User: The target is the bacterial co-chaperonin GroES: MSNIKPYGDRIAVRVAEQETMSAGGIVIPDTADKEKPQKGEVIAKGPGKRLKDGNFAGMDIAVGDVVLFGKYAGTEFKSKLGTVLILREDDIMGTII

The starting nanobody, numbered sequentially, is: QVQLVESGGGLVQAGDSLRVSCAGSGFTFSRAILGWFRQAPGKEREFVASIGFAGVVSYADSVRGRFTISRDNAESMMYLQMNSLKPEDTAVYYCAAAILGEDGNVIALDWQYWGQGTQVTVSS

This is the structural model for those sequences.
Amino acid sequence: MSNIKPYGDRIAVRVAEQETMSAGGIVIPDTADKEKPQKGEVIAKGPGKRLKDGNFAGMDIAVGDVVLFGKYAGTEFKSKLGTVLILREDDIMGTII
Amino acid sequence: QVQLVESGGGLVQAGDSLRVSCAGSGFTFSRAILGWFRQAPGKEREFVASIGFAGVVSYADSVRGRFTISRDNAESMMYLQMNSLKPEDTAVYYCAAAILGEDGNVIALDWQYWGQGTQVTVSS
Repeated sequence: MSNIKPYGDRIAVRVAEQETMSAGGIVIPDTADKEKPQKGEVIAKGPGKRLKDGNFAGMDIAVGDVVLFGKYAGTEFKSKLGTVLILREDDIMGTII
Repeated sequence: QVQLVESGGGLVQAGDSLRVSCAGSGFTFSRAILGWFRQAPGKEREFVASIGFAGVVSYADSVRGRFTISRDNAESMMYLQMNSLKPEDTAVYYCAAAILGEDGNVIALDWQYWGQGTQVTVSS
């Protein structure tokens, strides 16, 4: 069984599904409007950026937060839990409350 | 010990609705990513729906728009509301969990725990 433990300021995120159905049941292709920001749920996080003194900065982002990030951010991989995106703290535009 | 127990299965007619439930015990329910799977006789177990810590959901294409997953952390329950049921929805429905590690920073990338299943049968 594989676990994920992000390093540094990395964050593992489950990406929220985007709407792909129109009124009336017509399927809209998944490639529509790939330029808008994406949302996802933080499922794991690292200790923050490494500092010059060897300590870590921490992060205000918590596991369970819903975060907003740009469409080109991060590296995607598939898991049995679904698609997981690895982001950096700087990729996060904000937390949805 | 971690336990997941499904209930609410039964025999219904096509077009009916049914809600199945999953009770969790032996872990902090809010610290789990939860899911529903199903397995028809002679077929591989397939993903149905999942729900994360903050309620971010995912659905298989075959059920999207008809099924709704939800969770109640206070009662340690997960639900699957199944509307507009079809004979092809006939299966044993399993709940599953992936649980956040004790330090709060590590999670398994696979479903760790499974219930015993509840039978849903949809007749035409």

Every structure and binding call here is predicted, not measured.

Would switching to p.Val56Ile/p.Val57Thr improve binding?

Reply: No, it's a predicted lateral change, so the starting design remains the reference. In CDR2, the larger Ile56 adds packing against target Gly40 and Val66 but loses a backbone hydrogen bond to Glu41, possibly an even trade. Binder position 57 stays peripheral.

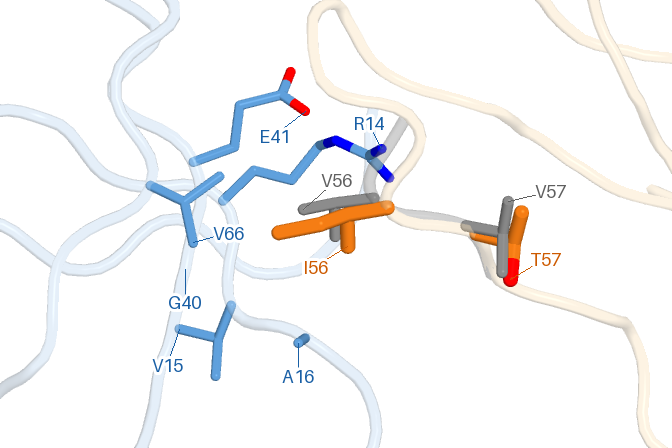
The p.Val56Ile/p.Val57Thr swaps, old side chains gray and new orange, with target residues including Gly40, Glu41 and Val66 in blue. The close-ups each come from a single predicted structure, whose polar contacts are dashed; the text counts only contacts that most of the models share.

User: Give me a call on p.Ala54Tyr/p.Ile107Val/p.Asp110Glu: keep, cut, or indifferent?

Reply: Cut; predicted binding worsens. In CDR2, Tyr54 meets target Val66 but gives up alanine's backbone hydrogen bond to Glu41. In CDR3, Val107 loses backbone pairing with target Ile4, while Glu110 trades the salt bridge with target Lys80 for hydrogen bonds to Met1 and Ser2. Any of these losses could matter.

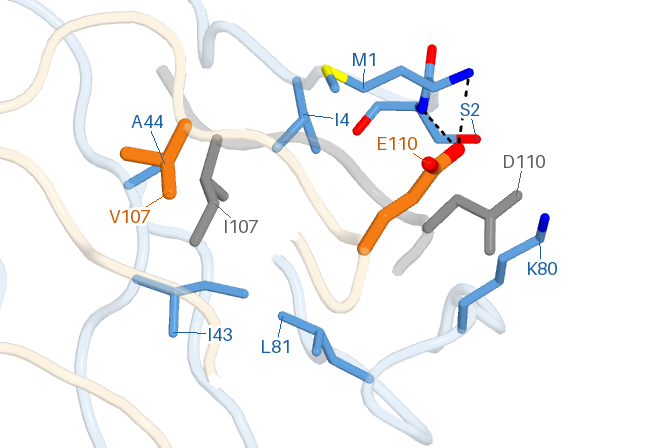
The p.Ile107Val/p.Asp110Glu swaps with target Met1, Ser2, Ile4 and Lys80.

User: How does p.Ala108Ser/p.Leu109Phe bind compared with the reference?

Reply: About equally in the prediction, so neither swap stays. The bulkier Phe109 reaches target Ala12, Ile43 and Val84, and its backbone pairs with Leu81 instead of Ser2 and Lys80. CDR3 seems to rearrange without net benefit.

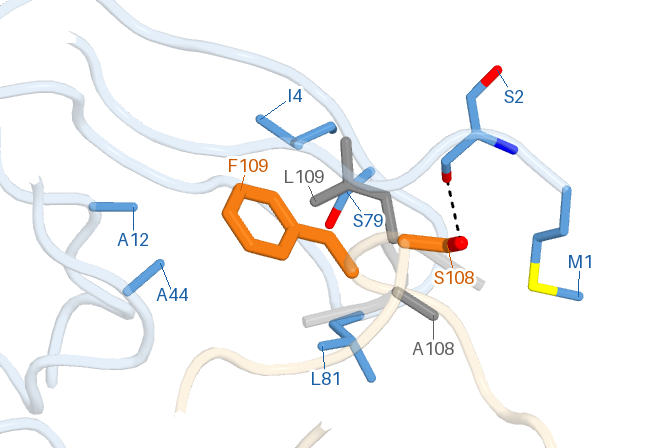
The p.Ala108Ser/p.Leu109Phe swaps with target Ile4, Ala12 and Leu81.

User: If the binder carried p.Ala54Gly/p.Ile107Val, would binding get stronger?

Reply: Yes, it is expected to strengthen, and this becomes the reference. Gly54 keeps the backbone hydrogen bond to target Glu41. Val107 retains its pairing with target Ile4 this time, and contacts Ala44 as well as Ile43. Smaller side chains may fit more easily, though neither swap is tested alone.

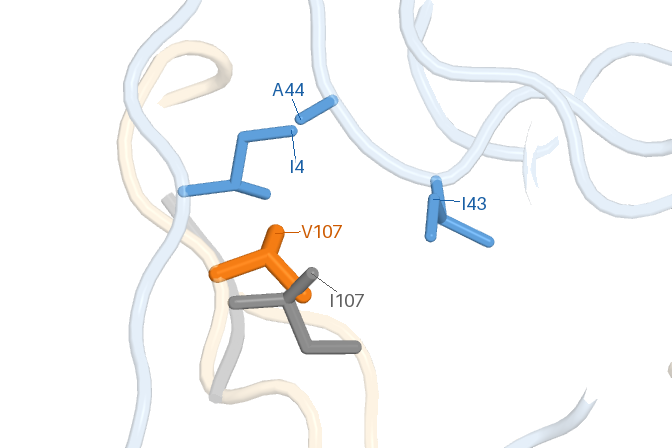
The p.Ile107Val swap with target Ile4, Ile43 and Ala44.

User: Say whether p.Val57Thr/p.Leu100Ile raises binding.

Reply: It doesn't; it lowers predicted binding. CDR3's Leu100 rests against target Ile43 and Val63, which isoleucine only grazes, perhaps because it branches closer to the backbone. Binder Thr57 remains peripheral, but neighboring Val56 loses its hydrogen bond to target Glu41.

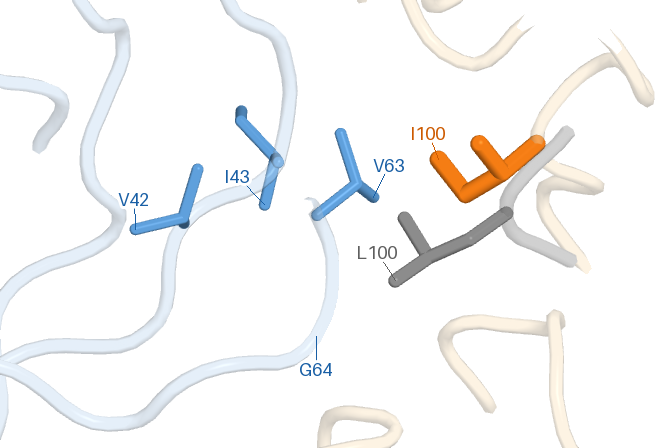
The p.Leu100Ile swap with target Ile43 and Val63.

User: Would adopting p.Ser58Leu/p.Asn105Ser improve on the reference?

Reply: No, it's a sideways move in the prediction, and the reference stands. CDR2's Leu58 lies against target Arg14 and Glu17, where serine made little contact, but binder Leu100 slips off target Ile43. CDR3's position 105 only skims the surface either way.

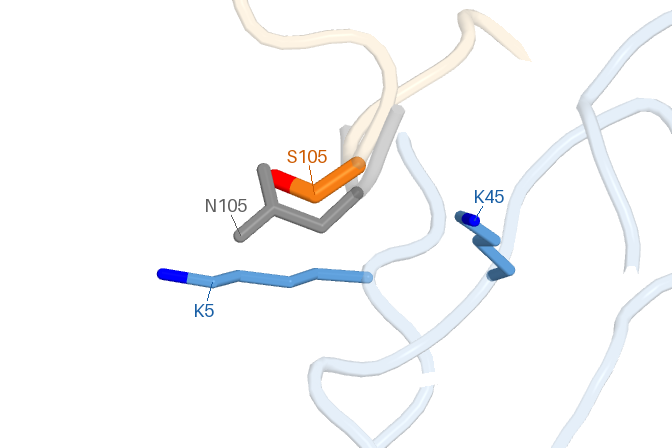
The p.Asn105Ser swap with target Lys5 and Lys45.

User: Keep, cut, or indifferent on p.Asn105Ser/p.Val106Thr?

Reply: Cut; modelled binding worsens. Thr106 replaces a valine methyl with a hydroxyl and shifts from target Asn3 to Ile4, still touching Lys5. Binder Ser105 stays marginal. Changes elsewhere match the previous round, so the contacts don't readily explain the drop.

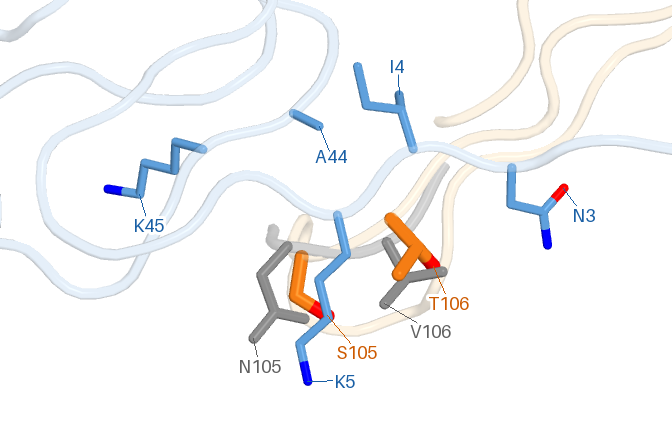
The p.Asn105Ser/p.Val106Thr swaps with target Asn3, Ile4 and Lys5.

User: Describe how p.Gly52Leu/p.Asn105Asp binds relative to the reference.

Reply: It is predicted to bind far more weakly. Asp105 gains a salt bridge with target Lys5, but in CDR2, Leu52 presses against target Arg14 and Glu41, where glycine left room. Binder Ile33 and Ser50 both lose their hold on that arginine, suggesting crowding.

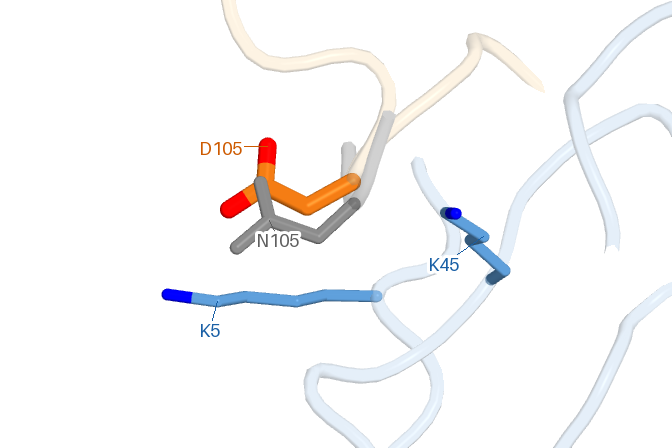
The p.Asn105Asp swap with target Lys5 and Lys45.

User: Would p.Gly52Asp/p.Leu100Val/p.Asp110Gly strengthen binding?

Reply: No, computed binding weakens sharply instead. Asp52 forms a salt bridge with target Arg14 but sits near the like-charged Glu41. The shorter Val100 loses its packing against target Ile43 and Val63, and Gly110 forfeits the salt bridge to target Lys80. All three are plausible costs.

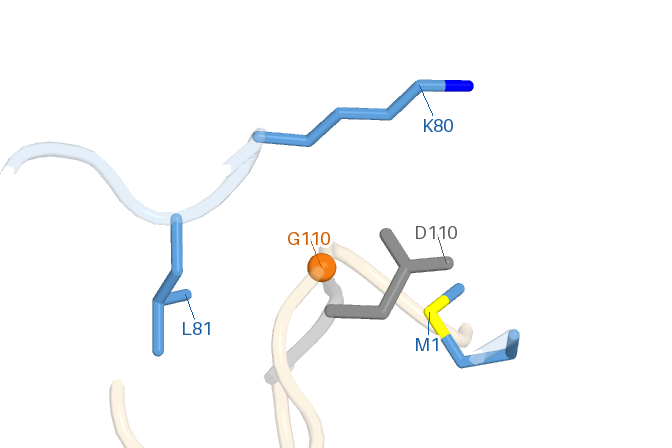
The p.Asp110Gly swap with target Met1, Lys80 and Leu81.

User: Does p.Arg31Asp/p.Trp111Gln raise binding?

Reply: It doesn't; predicted binding falls steeply. CDR1's Arg31 hydrogen-bonds to the backbone of target Val63, while CDR3's Trp111 bonds to that of target Lys80 and leans on Leu81. Neither replacement holds a stable contact, probably for want of arginine's reach and tryptophan's broad ring.

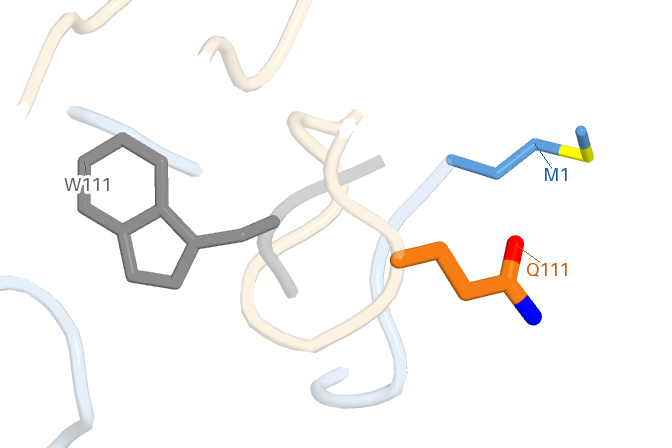
The p.Trp111Gln swap with target Met1, the old binder overlaid on the new pose.

User: Would moving to p.Ile51Val/p.Tyr59Phe/p.Leu109Tyr be an improvement?

Reply: No, a predicted setback. The two CDR2 positions hardly engage the target before or after. Tyr109 still contacts target Ile4 and Phe77, but its backbone pairing moves from Ser2 to Lys80. Its hydroxyl may suit this hydrophobic patch poorly, though the swap isn't isolated.

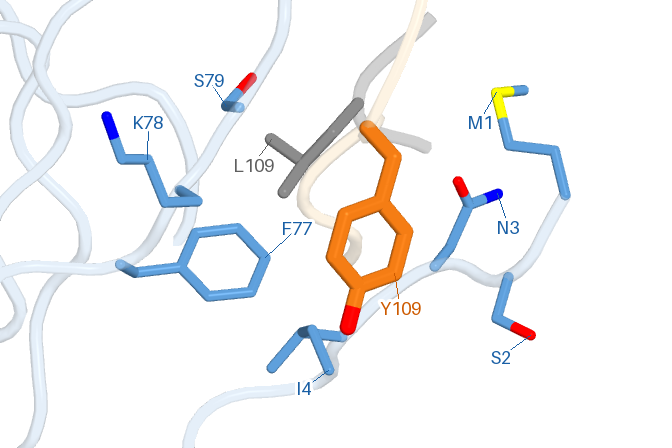
The p.Leu109Tyr swap with target Ser2, Ile4 and Phe77.

User: What's the call on p.Gly52Trp/p.Asp110Tyr: keep, cut, or indifferent?

Reply: Cut; modelled binding is far worse. Trp52 meets target Arg14, which again loses its contacts with binder Ile33 and Ser50, consistent with crowding. Tyr110 still touches target Met1 and Lys80 but, being uncharged, cannot keep aspartate's salt bridge.

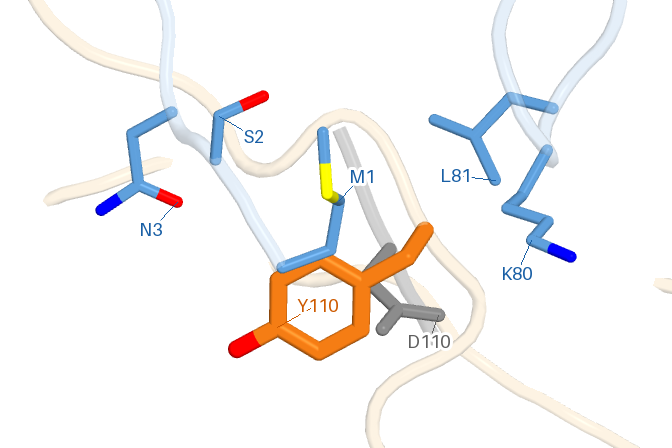
The p.Asp110Tyr swap with target Met1 and Lys80.

User: How does p.Phe53Ile/p.Ser58Leu compare with the reference?

Reply: It is predicted to bind more tightly and becomes the reference. Ile53 gives up phenylalanine's packing against target Glu41 and Ile43, gaining Val63 and a backbone hydrogen bond to Glu41. Leu58 again covers target Arg14 and Glu17, and binder Tyr59 regains a backbone bond to that glutamate. Leu58 appeared earlier in a neutral pair, which hints at Ile53 or the combination without proving either.

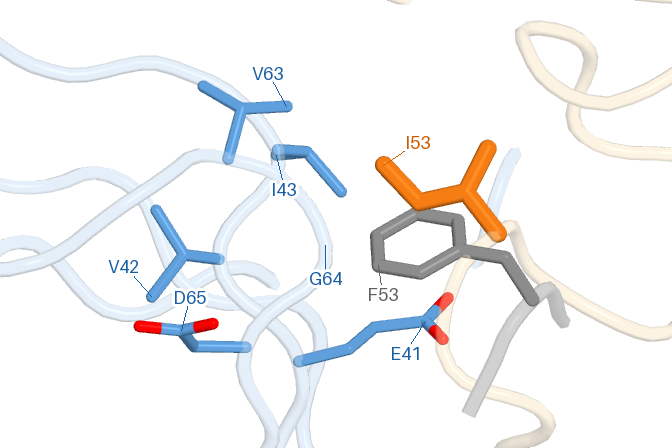
The p.Phe53Ile swap with target Glu41, Ile43, Val63 and Gly64.

User: With p.Asn105Ser/p.Val106Gly, would binding get stronger?

Reply: No, it is expected to stay about the same, so the reference holds. Gly106 loses valine's contact with target Asn3, Ser105 stays loosely engaged, and binder Gly104 loses backbone pairing with target Lys45. These contacts appear dispensable here.

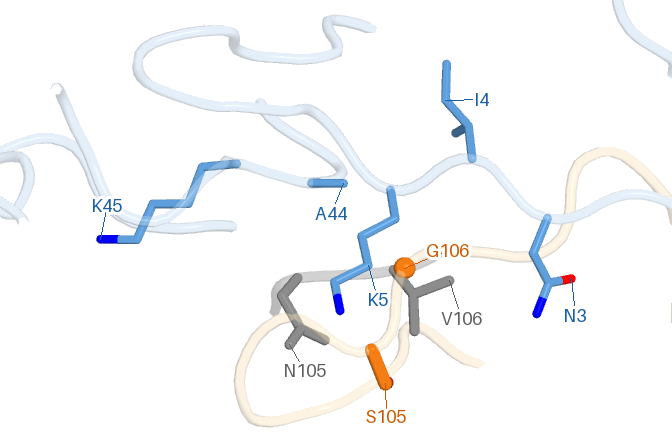
The p.Asn105Ser/p.Val106Gly swaps with target Asn3, Lys5 and Lys45.

User: Say whether p.Gly52Arg/p.Gly55Asn/p.Asn105Glu raises binding.

Reply: It doesn't; it greatly lowers predicted binding. The variant cannot be placed reliably, so its contacts are unknown. In the reference, Gly52 lies near target Arg14, and Gly55 hydrogen-bonds through its backbone to target Glu41. Crowding at binder position 52 would fit the earlier rounds, but remains an inference.

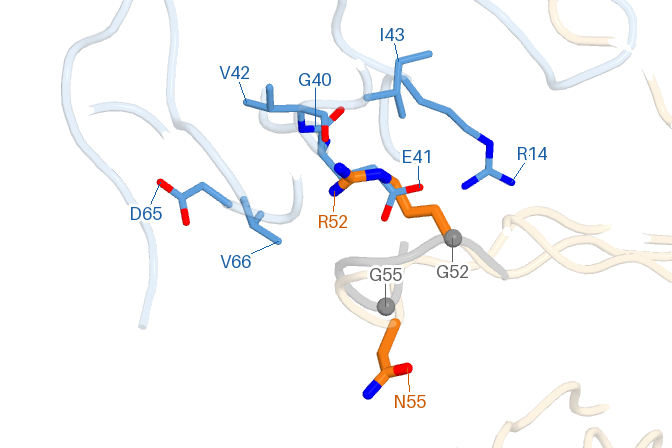
The p.Gly52Arg/p.Gly55Asn swaps overlaid on the earlier design's pose, with target Arg14 and Glu41.

User: Would replacing the reference with p.Asn105Ser/p.Val106Thr/p.Ala108Pro improve binding?

Reply: Yes, a predicted improvement, and all three carry forward. Thr106 contacts target Lys5 where valine met Asn3, while binder positions 105 and 108 still only brush the target. Proline may stiffen CDR3 in a useful shape. The other two swaps fared worse without it, but on a different reference, so the credit stays open.

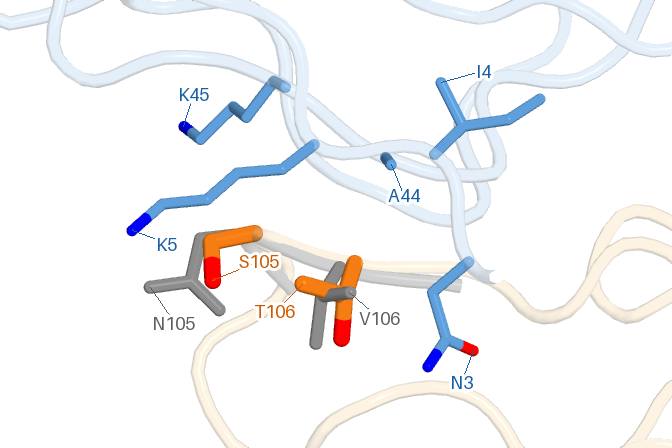
The p.Asn105Ser/p.Val106Thr swaps with target Asn3, Lys5 and Lys45.

User: Keep, cut, or indifferent on p.Leu58Gln/p.Thr106Gly/p.Pro108Ser?

Reply: Cut; predicted binding worsens greatly. Polar Gln58 exchanges leucine's packing against target Arg14 and Glu17 for a hydrogen bond to Val15's backbone. Gly106 largely lets go of target Lys5, while Ser108 picks up target Met1. Lost packing and a floppier CDR3 could both contribute.

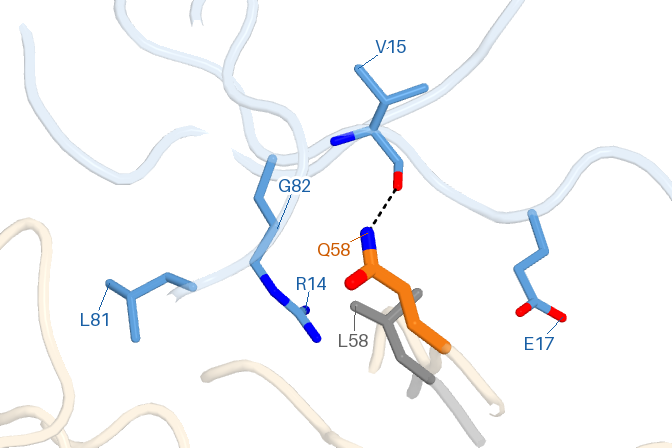
The p.Leu58Gln swap with target Arg14, Val15 and Glu17.

User: Which design comes out best, and what does this target want?

Reply: The best carries p.Phe53Ile/p.Ala54Gly/p.Ser58Leu/p.Asn105Ser/p.Val106Thr/p.Ile107Val/p.Ala108Pro. It is predicted to bind far better than the start, with a confidently modelled interface: QVQLVESGGGLVQAGDSLRVSCAGSGFTFSRAILGWFRQAPGKEREFVASIGIGGVVLYADSVRGRFTISRDNAESMMYLQMNSLKPEDTAVYYCAAAILGEDGSTVPLDWQYWGQGTQVTVSS

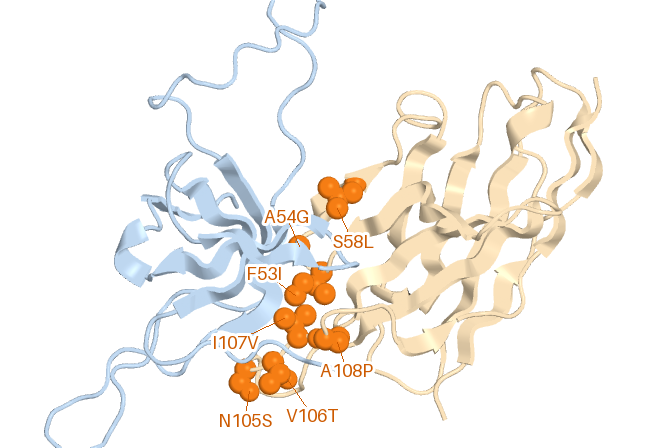
The final complex, target pale blue and binder pale orange, with side chains that differ from the start as orange spheres.

The predictions favor a binder that holds GroES through backbone hydrogen bonds supported by hydrophobic packing. In CDR2, positions 53 to 56 bond to target Glu41, with isoleucine at 53 and glycine at 54 in the favored design. Binder Ser50 hydrogen-bonds to target Arg14, and nonpolar Leu58 covers that arginine and target Glu17.

In CDR3, they favor aliphatic Val107 and Leu109, which pair with the backbone of target Ile4, Ser2 and Lys80, with Pro108 possibly steadying the loop. They also favor keeping binder Leu100 against target Ile43, acidic Asp110 beside target Lys80, and aromatic Trp111 on target Leu81.

They disfavor replacing binder Gly52: every variant that does so fares far worse, even with a new salt bridge. Variants with beta-branching at binder position 100, tyrosine at 54 or 109, or the joint loss of Arg31 and Trp111 also fall behind. Because the swaps always come in groups, each single-position preference remains an inference.